The target was cytochrome c-554, a small electron-transfer protein from Methylosinus trichosporium.

Target sequence: AGDPAAGEKVFNKCKACHQVGETAKNAVAPELNGIDGRKSASAEGYNYSEPFKALGITWDEAQFKEFIKNPKAKVPGTKMIFPGLSSENDQANVWAYLSQFGADGKKK

The starting design was a 63-residue minibinder with two helices: ELRLSEKEKEEFREFSPLFLKHLRKETERVAKGGPGEEARDVLKTHAEMLKMHREFYREYVDN

In silico complex, binder last:
């Protein structure tokens, strides 16, 4: 299982575009509160790309890791311009960090 | 092979300046936060994101 403290450091790579926590808002990219179990492309008010809207998955650790390894390979045409996380430890750690936040932005 | 509709191209044209603005802002914040291996790693990722954005825009939006 991943380490949330290590994951917070990995999340520093995501902060340019994504927010979590009680004050999180959609910005360049959608806020990520409650991502564990959330349907893809479902953040209220965010305008996802057509390929991403078509993705049709429910986020869990396995789906997240497959996506974050190389987002543009998994979803060609995604607006998520990010090189990916090749380290499985980084993938697990950032998932552990993100999965702490419920939909309201409070840590579980 | 990825091909964008004209609507999708216009959406990326609108998205691009927001992406670049936020990326530049975060890059500056991280750089001002002092030296460290984690900061250098984040800044390296930002540089790669900027390169990827330029390549994508050129290849699929401005083609």
């Amino acid at each position: 299982a991943g380490d949330p403290a290590a994951g917070e450091k990995v999340f520093n790579k995501c902060k340019a575009c994504h927010q979590v926590g009680e004050t999180a808002k959609n910005a360049v990219a959608p806020e990520l509160n409650g991502i564990d179990g959330r349907k893809s492309a479902s953040a209220e008010g965010y305008n996802y790309s057509e390929p991403f809207k078509a993705l049709g998955i429910t986020w869990d650790e396995a789906q997240f890791k497959e996506f974050i390894k190389n987002p543009k390979a998994k979803v060609p045409g995604t607006k998520m311009i990010f090189p990916g996380l090749s380290s499985e430890n980084d993938q697990a750690n950032v998932w552990a960090y993100l999965s702490q936040f419920g939909a309201d932005g409070k840590k579980k | 092979e990825l091909r964008l509709s004209e609507k999708e191209k216009e959406e990326f044209r609108e998205f691009s300046p927001l992406f670049l603005k936020h990326l530049r802002k975060e890059t500056e914040r991280v750089a001002k936060g002092g030296p460290g291996e984690e900061a250098r790693d984040v800044l390296k990722t930002h540089a790669e994101m900027l390169k990827m954005h330029r390549e994508f825009y050129r290849e699929y939006v401005d083609n």

The site combined a hydrophobic patch, made of target Val28, Ile81, Phe82 and Pro83, with a polar rim that included Lys9, Asn12, Lys13, Lys15, Lys72 and Lys79. The binder's first helix lay over target Val28, and its second ran past target Lys13 and across Phe82. All structures here were computer models, and every effect on binding was predicted from them rather than measured. Swaps always refer to the binder, and each step was built on and compared with the best design so far.

## Step 1: Leu18, His22 and Lys44

The first step combined p.Leu18Arg, p.His22Glu and p.Lys44Arg. On helix 1, His22 rested on target Val28 and Leu18 grazed it, while Lys44 on helix 2 had no lasting partner. The set was expected to weaken binding. The binder docked differently, with Arg18 on target Pro83 and Glu22 on target Ile81, perhaps because new charges beside the valine disfavored the original pose.

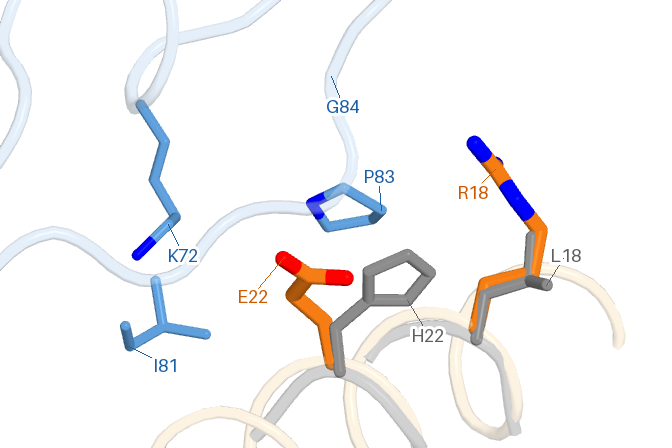
The p.His22Glu and p.Leu18Arg swaps near target Lys72, Ile81 and Pro83, with the earlier binder superposed, old side chains gray, new ones orange and target residues blue. Dashes in these pictures mark polar contacts in a single prediction; some don't hold up in repeat predictions, and the text doesn't count them.

## Step 2: Phe12, His22 and Glu37

Next came p.Phe12Tyr, p.His22Gly and p.Glu37Asp. Only His22 had a steady partner, target Val28. Honestly, the mutant looked like a wash in the predictions. Tyr12 hydrogen-bonded to the backbone of target Gly77, Thr78 and Lys79, but Gly22 hardly reached the target and binder Leu2 left Gly77. Gains and losses may have cancelled.

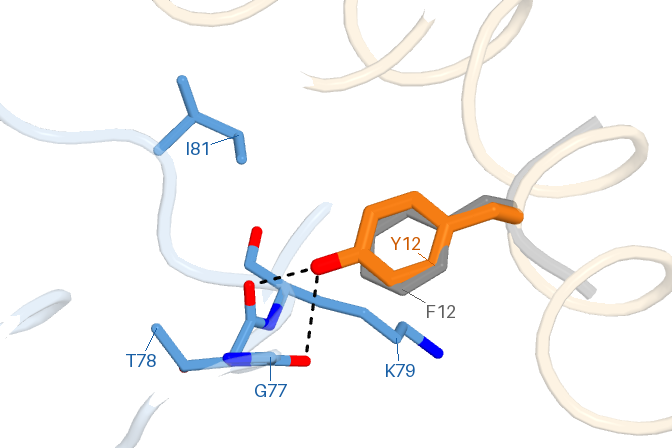
The p.Phe12Tyr swap beside target Gly77, Thr78, Lys79 and Ile81.

## Step 3: His22 and Asp62

Here p.His22Glu, at the contact with target Val28, was paired with p.Asp62Leu in the unengaged tail. With both made, the binder was predicted to bind worse. The pose changed again, and Glu22 formed a salt bridge with target Lys72 while lying against Ile81 and Pro83. As the swap shared with step 1, the glutamate probably encouraged redocking in this background.

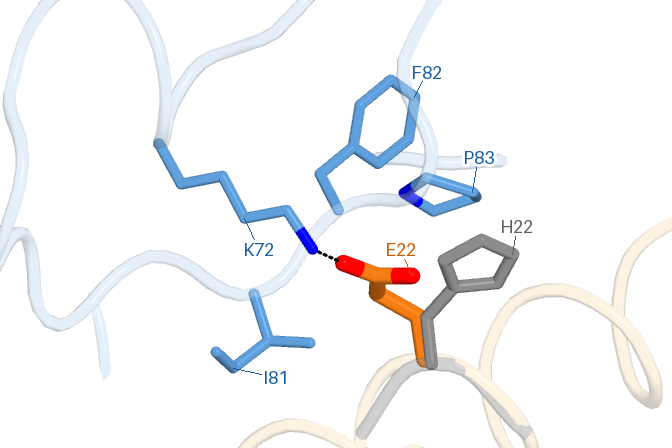
The p.His22Glu swap with target Lys72, Ile81, Phe82 and Pro83, the earlier binder superposed.

## Step 4: Leu18 and the acids of helix 2

This step made p.Leu18Ile, p.Glu38Tyr, p.Asp41Ser and p.Glu48Val. Leu18 had brushed target Val28, Glu38 had met target Lys9 and hydrogen-bonded to Asn12, Asp41 had salt-bridged target Lys13, and Glu48 had leaned on target Pro83. Once these were introduced, predicted binding weakened sharply. No reliable pose emerged. Removing acids from a lysine-rich interface was a plausible cause, though no single swap could be blamed.

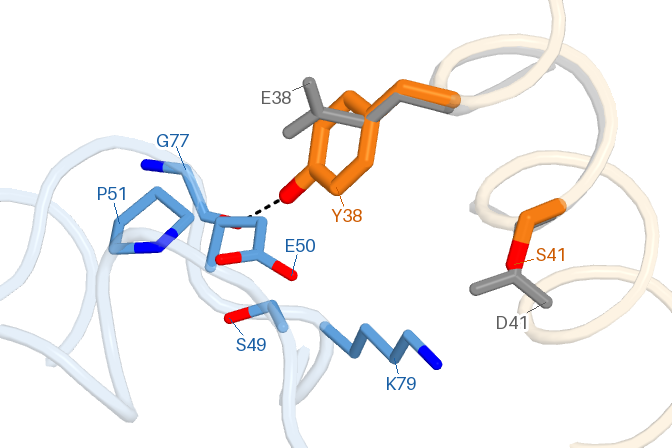
The p.Glu38Tyr and p.Asp41Ser swaps with target Glu50, Pro51, Gly77 and Lys79, the earlier binder superposed.

## Step 5: Glu11 and Leu18

The swaps p.Glu11Asp and p.Leu18Arg changed residues that only skimmed target Asn47 and Val28, respectively. They were expected to leave binding about as it was. Asp11 gained a hydrogen bond to target Asn47 and a salt bridge to Lys79, while Arg18 stayed peripheral. Exposed polar pairs may only just repay the cost of shedding water, and the starting design remained the best so far.

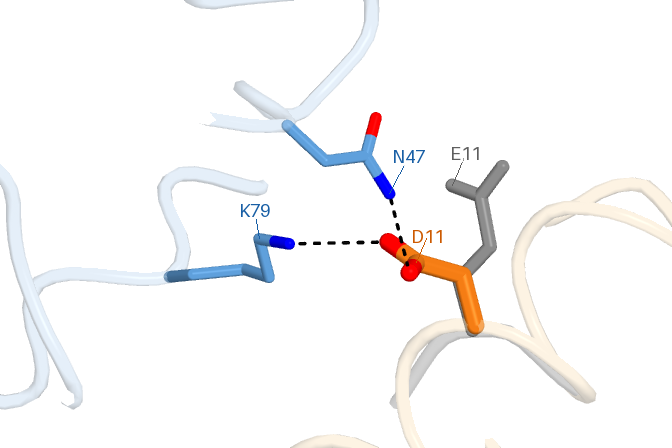
The p.Glu11Asp swap with target Asn47 and Lys79.

## Step 6: Glu38 and Met52

Both p.Glu38Asp and p.Met52Ala shortened side chains on helix 2. Glu38 had touched target Lys9 and Asn12, and Met52 had spanned target Lys72, Phe82 and Pro83. As modelled, this mutant looked like a step backward. Asp38 kept the hydrogen bond to Asn12 but lost Lys9, and Ala52 merely grazed target Ile81. Lost hydrophobic packing seemed the likelier cost, although the swaps were not separated.

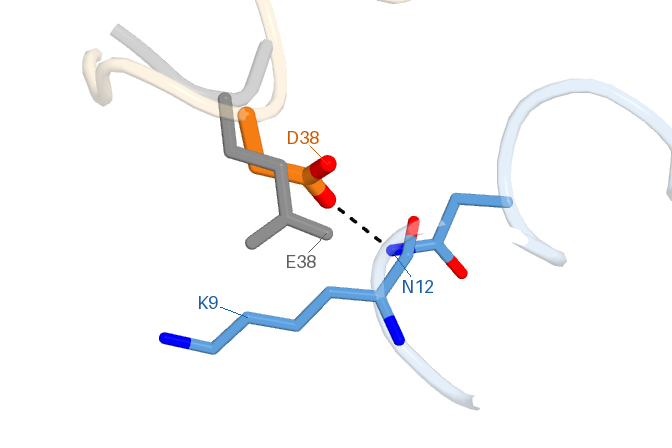
The p.Glu38Asp swap beside target Lys9 and Asn12.

## Step 7: Phe12, Glu26, Glu38 and Met52

The next set was p.Phe12Leu, p.Glu26Tyr, p.Glu38Asp and p.Met52Trp. Phe12 had no regular partner, Glu26 lay on target Lys15 and Ala16, and Glu38 and Met52 held their original contacts. The resulting binder was predicted to bind worse. Its placement was too uncertain to interpret, though a rigid tryptophan might fit poorly where a flexible methionine had sat.

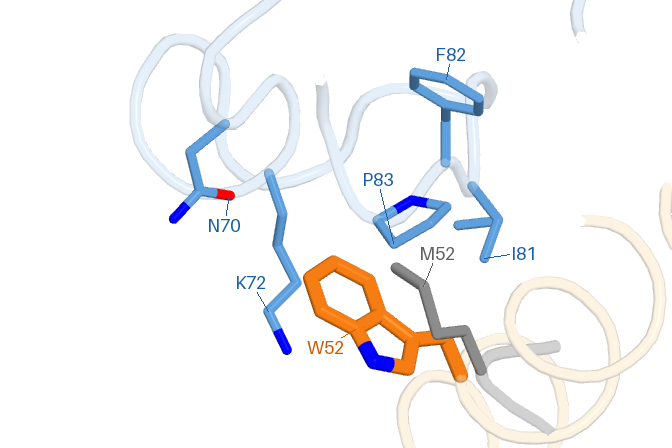
The p.Met52Trp swap among target Lys72, Ile81, Phe82 and Pro83.

## Step 8: Glu11, Leu18, Ala31 and Glu59

The pair p.Glu11Asp and p.Leu18Arg returned with p.Ala31Arg and p.Glu59Lys. The first two positions had skimmed target Asn47 and Val28, and the others lay outside the interface. With all four introduced, predicted binding improved, and this became the best design so far. Asp11 again engaged target Asn47 and Lys79. Since the pair alone had been neutral, Arg31 or Lys59 presumably contributed, but neither made a steady contact that would explain how.

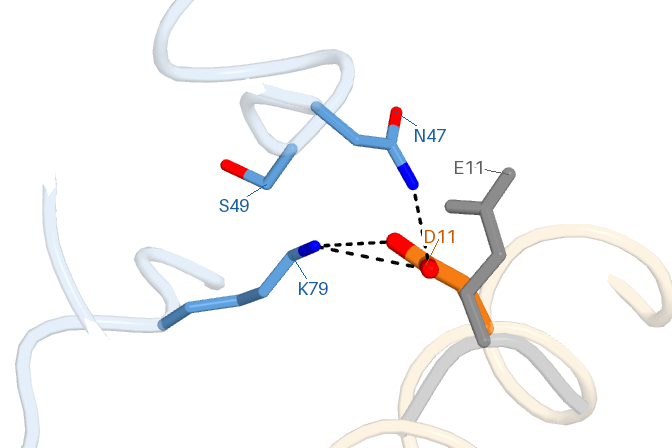
The p.Glu11Asp swap with target Asn47, Ser49 and Lys79.

## Step 9: Phe12 and Arg18

This step tried p.Phe12Asp and p.Arg18Phe. By now Phe12 lay against target Lys79, while Arg18 brushed target Ala27 and Val28. The swaps were expected to weaken binding. Phe18 settled onto Ala27 and Val28, but Asp12 scarcely reached Lys79, and binder Asp11 lost its hydrogen bond and salt bridge. The ring at position 12 may have helped hold that lysine in place.

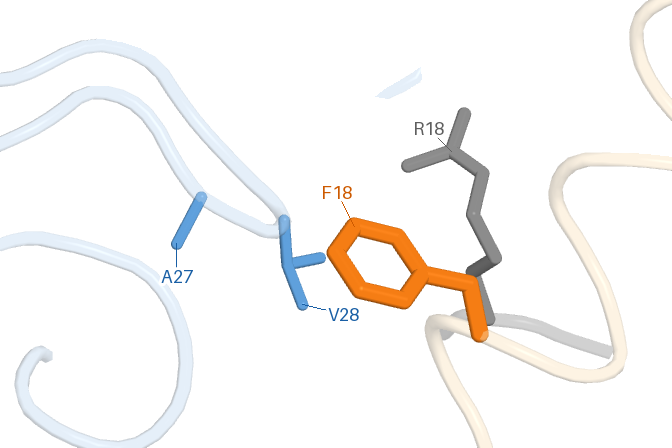
The p.Arg18Phe swap beside target Ala27 and Val28.

## Step 10: Glu10, His22 and Arg29

Helix 1 received p.Glu10Ala, p.His22Glu and p.Arg29Lys. Glu10 had no partner, His22 rested on target Val28, and Arg29 sat near the similarly charged target Lys15. The mutant looked like a slight improvement in the predictions, and it was kept. This time Glu22 stayed on Val28, so the earlier redocking apparently depended on the surrounding sequence. Lys29 stood clear of Lys15, possibly easing repulsion.

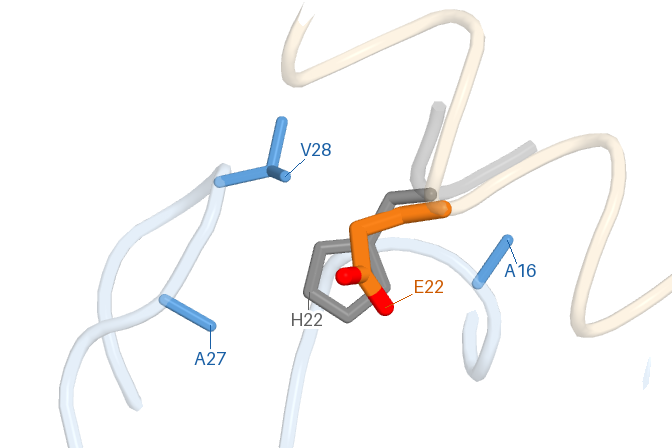
The p.His22Glu swap with target Ala16, Ala27 and Val28.

## Step 11: Phe15, Glu26 and Met49

The swaps were p.Phe15Tyr, p.Glu26Trp and p.Met49Val. Phe15 had bridged target Val28 and Lys79, Glu26 had touched target Ala16, and Met49 had covered target Phe82. With these made, the binder was predicted to bind worse. All three positions kept their partners, Tyr15 added a hydrogen bond to the Lys79 backbone, and Trp26 reached target Lys15. However, binder Thr45 lost target Pro83, so the shorter, branched valine may have unsettled helix 2.

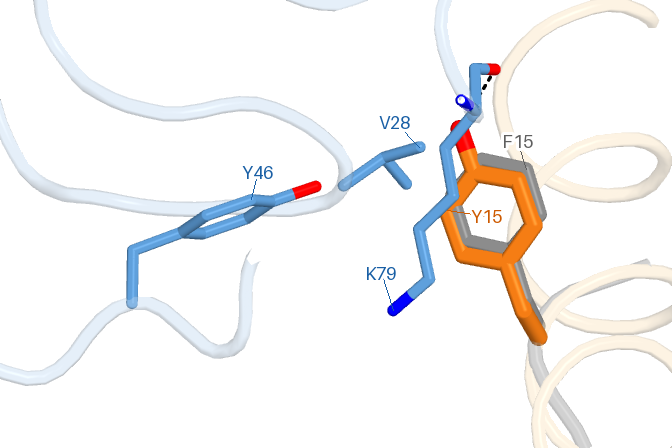
The p.Phe15Tyr swap among target Val28, Tyr46 and Lys79.

## Step 12: Phe15 and Val42

Here p.Phe15Gln removed the ring between target Val28 and Lys79, and p.Val42Ile enlarged the residue on target Asn12. When both were introduced, computed binding weakened greatly. Gln15 kept Lys79 but lost Val28, binder Phe12 moved from Lys79 to target Ile81, and Ile42 made only glancing contacts. A polar amide probably covered the valine poorly, though the isoleucine could have contributed.

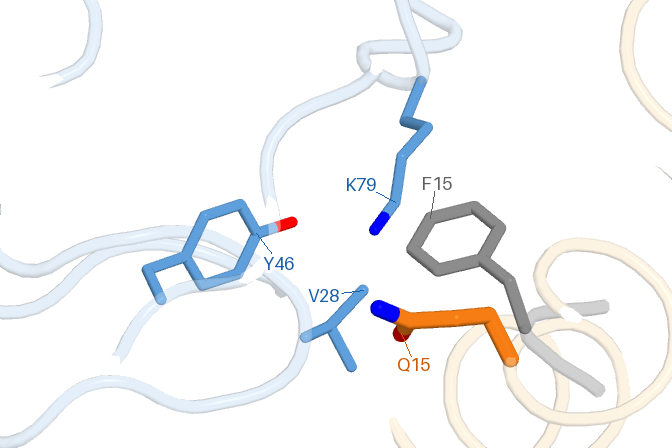
The p.Phe15Gln swap among target Val28, Tyr46 and Lys79.

## Step 13: Lys21 and Lys51

The conservative swaps p.Lys21Arg and p.Lys51Arg changed one lysine on each helix, neither in regular contact with the target. They were expected to improve binding slightly, and both were carried forward. The arginines found no partners either, leaving the small gain unexplained by contacts.

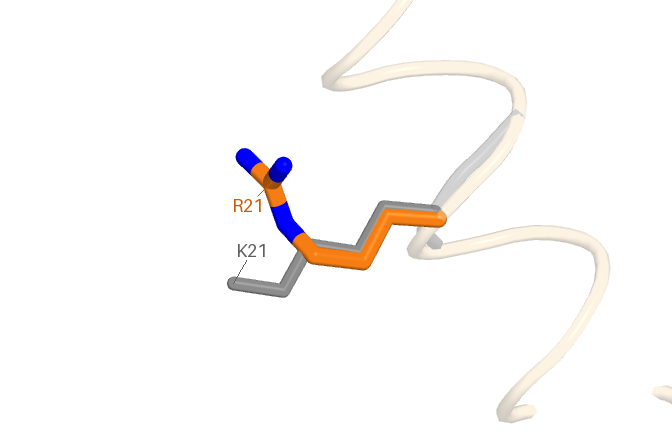
The p.Lys21Arg swap, with no target residue near enough to draw.

## Step 14: Thr45, Met49 and His53

Helix 2 took p.Thr45Asp, p.Met49Ala and p.His53Phe. Thr45 had nestled among target Lys13, Phe82 and Pro83, Met49 had covered Phe82, and His53 had grazed target Ile81. Honestly, the modelled mutant looked like a long step backward. It had no dependable pose. Placing a charge against the hydrophobic patch while trimming a neighboring methionine could well have undermined the center of the interface.

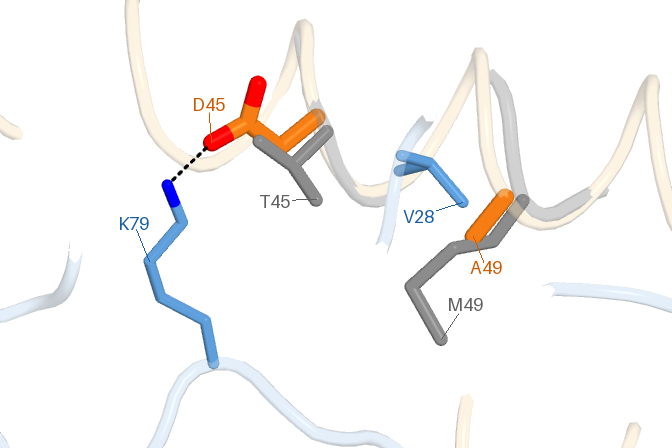
The p.Thr45Asp and p.Met49Ala swaps with target Val28 and Lys79, the earlier binder superposed.

## Step 15: Gly33 and Lys44

The swaps p.Gly33Ala and p.Lys44Arg altered residues with no lasting hold on the target. With them, the binder was predicted to bind about equally well, and they were not kept. Both new side chains stayed unengaged. Elsewhere, binder Arg18 gained a hydrogen bond to the backbone of target Ala27 while binder Glu26 lost target Lys15, perhaps an even trade.

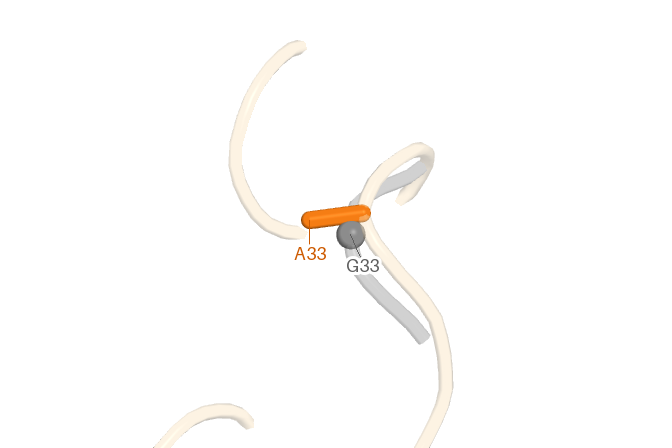
The p.Gly33Ala swap, with no target residue close enough to show.

## Step 16: Glu1 and Lys32

Next were p.Glu1Asn at the amino terminus and p.Lys32Ala on helix 1, both at positions without a steady target partner. On their introduction, predicted binding improved, giving a new best design so far. Neither replacement engaged the target. An effect on the binder's own fold was possible, since alanine favors helices, but the contacts offered no explanation.

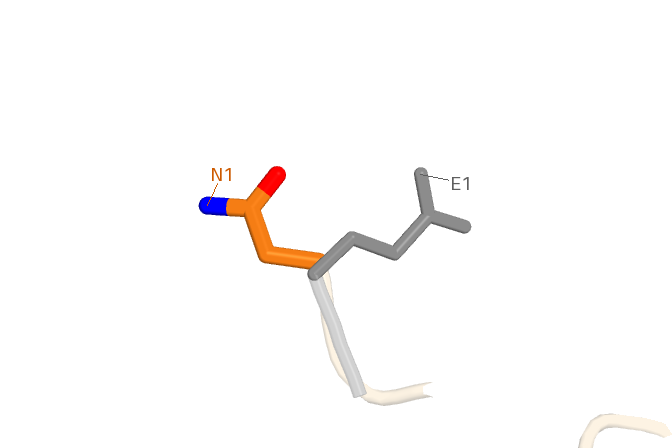
The p.Glu1Asn swap, with no target residue within drawing range.

## Step 17: Val42, Thr45 and Phe56

This step combined p.Val42Gln, p.Thr45Phe and p.Phe56Leu. Val42 had touched target Asn12, Thr45 had met target Lys13, Phe82 and Pro83, and Phe56 had rested on target Gly77. The set was expected to weaken binding severely. Phe45 kept the threonine's partners and Gln42 hydrogen-bonded to the Asn12 backbone, but Leu56 left Gly77. Binder Glu38, Glu48 and Met49 also lost target Lys9, Pro83 and Phe82, respectively, suggesting that the added bulk had displaced helix 2.

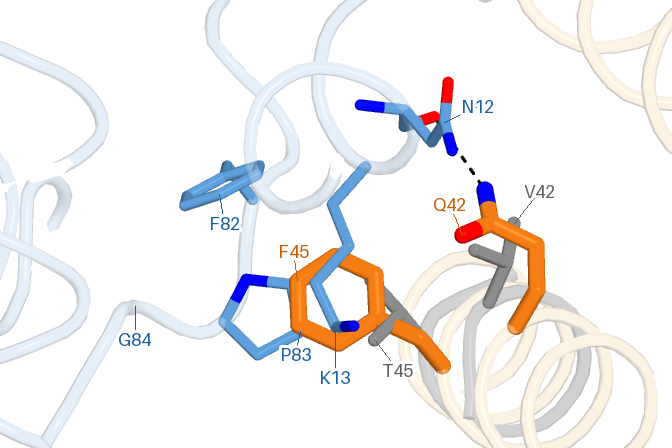
The p.Thr45Phe and p.Val42Gln swaps with target Asn12, Lys13, Phe82 and Pro83.

## Step 18: Phe15 and Met52

Here p.Phe15Trp enlarged the ring on target Val28 and Lys79, and p.Met52Thr shortened the side chain on target Lys72, Phe82 and Pro83. In the predictions, the mutant looked like a setback. Trp15 added a hydrogen bond to the Val28 backbone and reached target Ile81. Thr52 touched Lys72 and Ile81 but gave up Phe82 and Pro83, a loss that probably outweighed those additions.

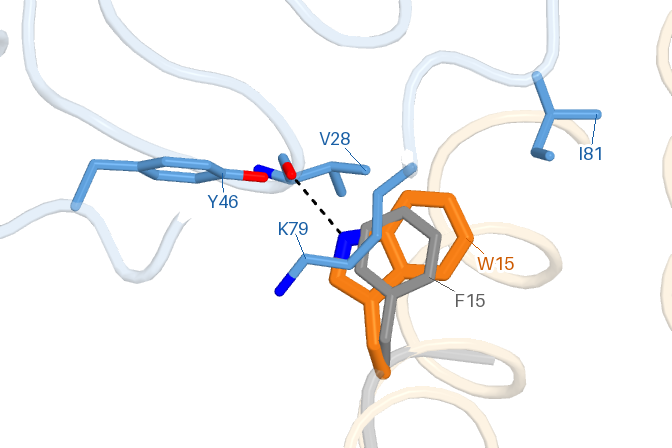
The p.Phe15Trp swap among target Val28, Tyr46, Lys79 and Ile81.

## The resulting design and its lessons

The overall best design came from step 16. It carried p.Glu11Asp, p.Leu18Arg, p.Ala31Arg and p.Glu59Lys; then p.Glu10Ala, p.His22Glu and p.Arg29Lys; then p.Lys21Arg and p.Lys51Arg; and lastly p.Glu1Asn and p.Lys32Ala. It was predicted to bind far better than the start, with moderate confidence in the modelled interface.

Final sequence: NLRLSEKEKADFREFSPRFLRELRKETEKVRAGGPGEEARDVLKTHAEMLRMHREFYRKYVDN

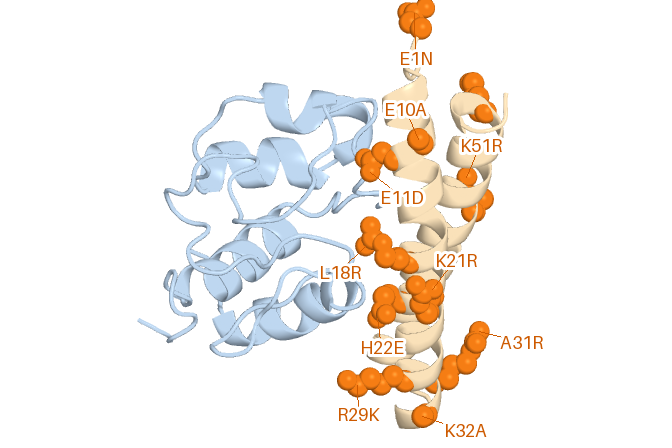
The whole final complex, with the target pale blue, the binder pale orange and side chains that differ from the start as orange spheres.

The predictions favored keeping the hydrophobic center and adjusting its surroundings, where most retained swaps made no steady contact. On helix 1, that meant phenylalanines at binder positions 12, 15 and 19, together covering target Cys17, Val28, Lys79 and Ile81, although Phe19 was never varied. On helix 2, it meant a small, uncharged Thr45 and flexible Met49 and Met52 over target Phe82 and Pro83.

Around the rim, the favored designs set acids against lysines: binder Asp11 with target Lys79, Glu38 with target Lys9, and Asp41 with target Lys13. Glutamate at binder position 22 suited only some backgrounds.

Because swaps came in groups, individual blame remained an inference. Still, the predictions disfavored sets that stripped the acids from helix 2, put charge or bulk at binder position 45, or replaced Phe15 or either interface methionine. Extra hydrogen bonds did not rescue predicted binding when packing over target Val28, Phe82 or Pro83 was lost.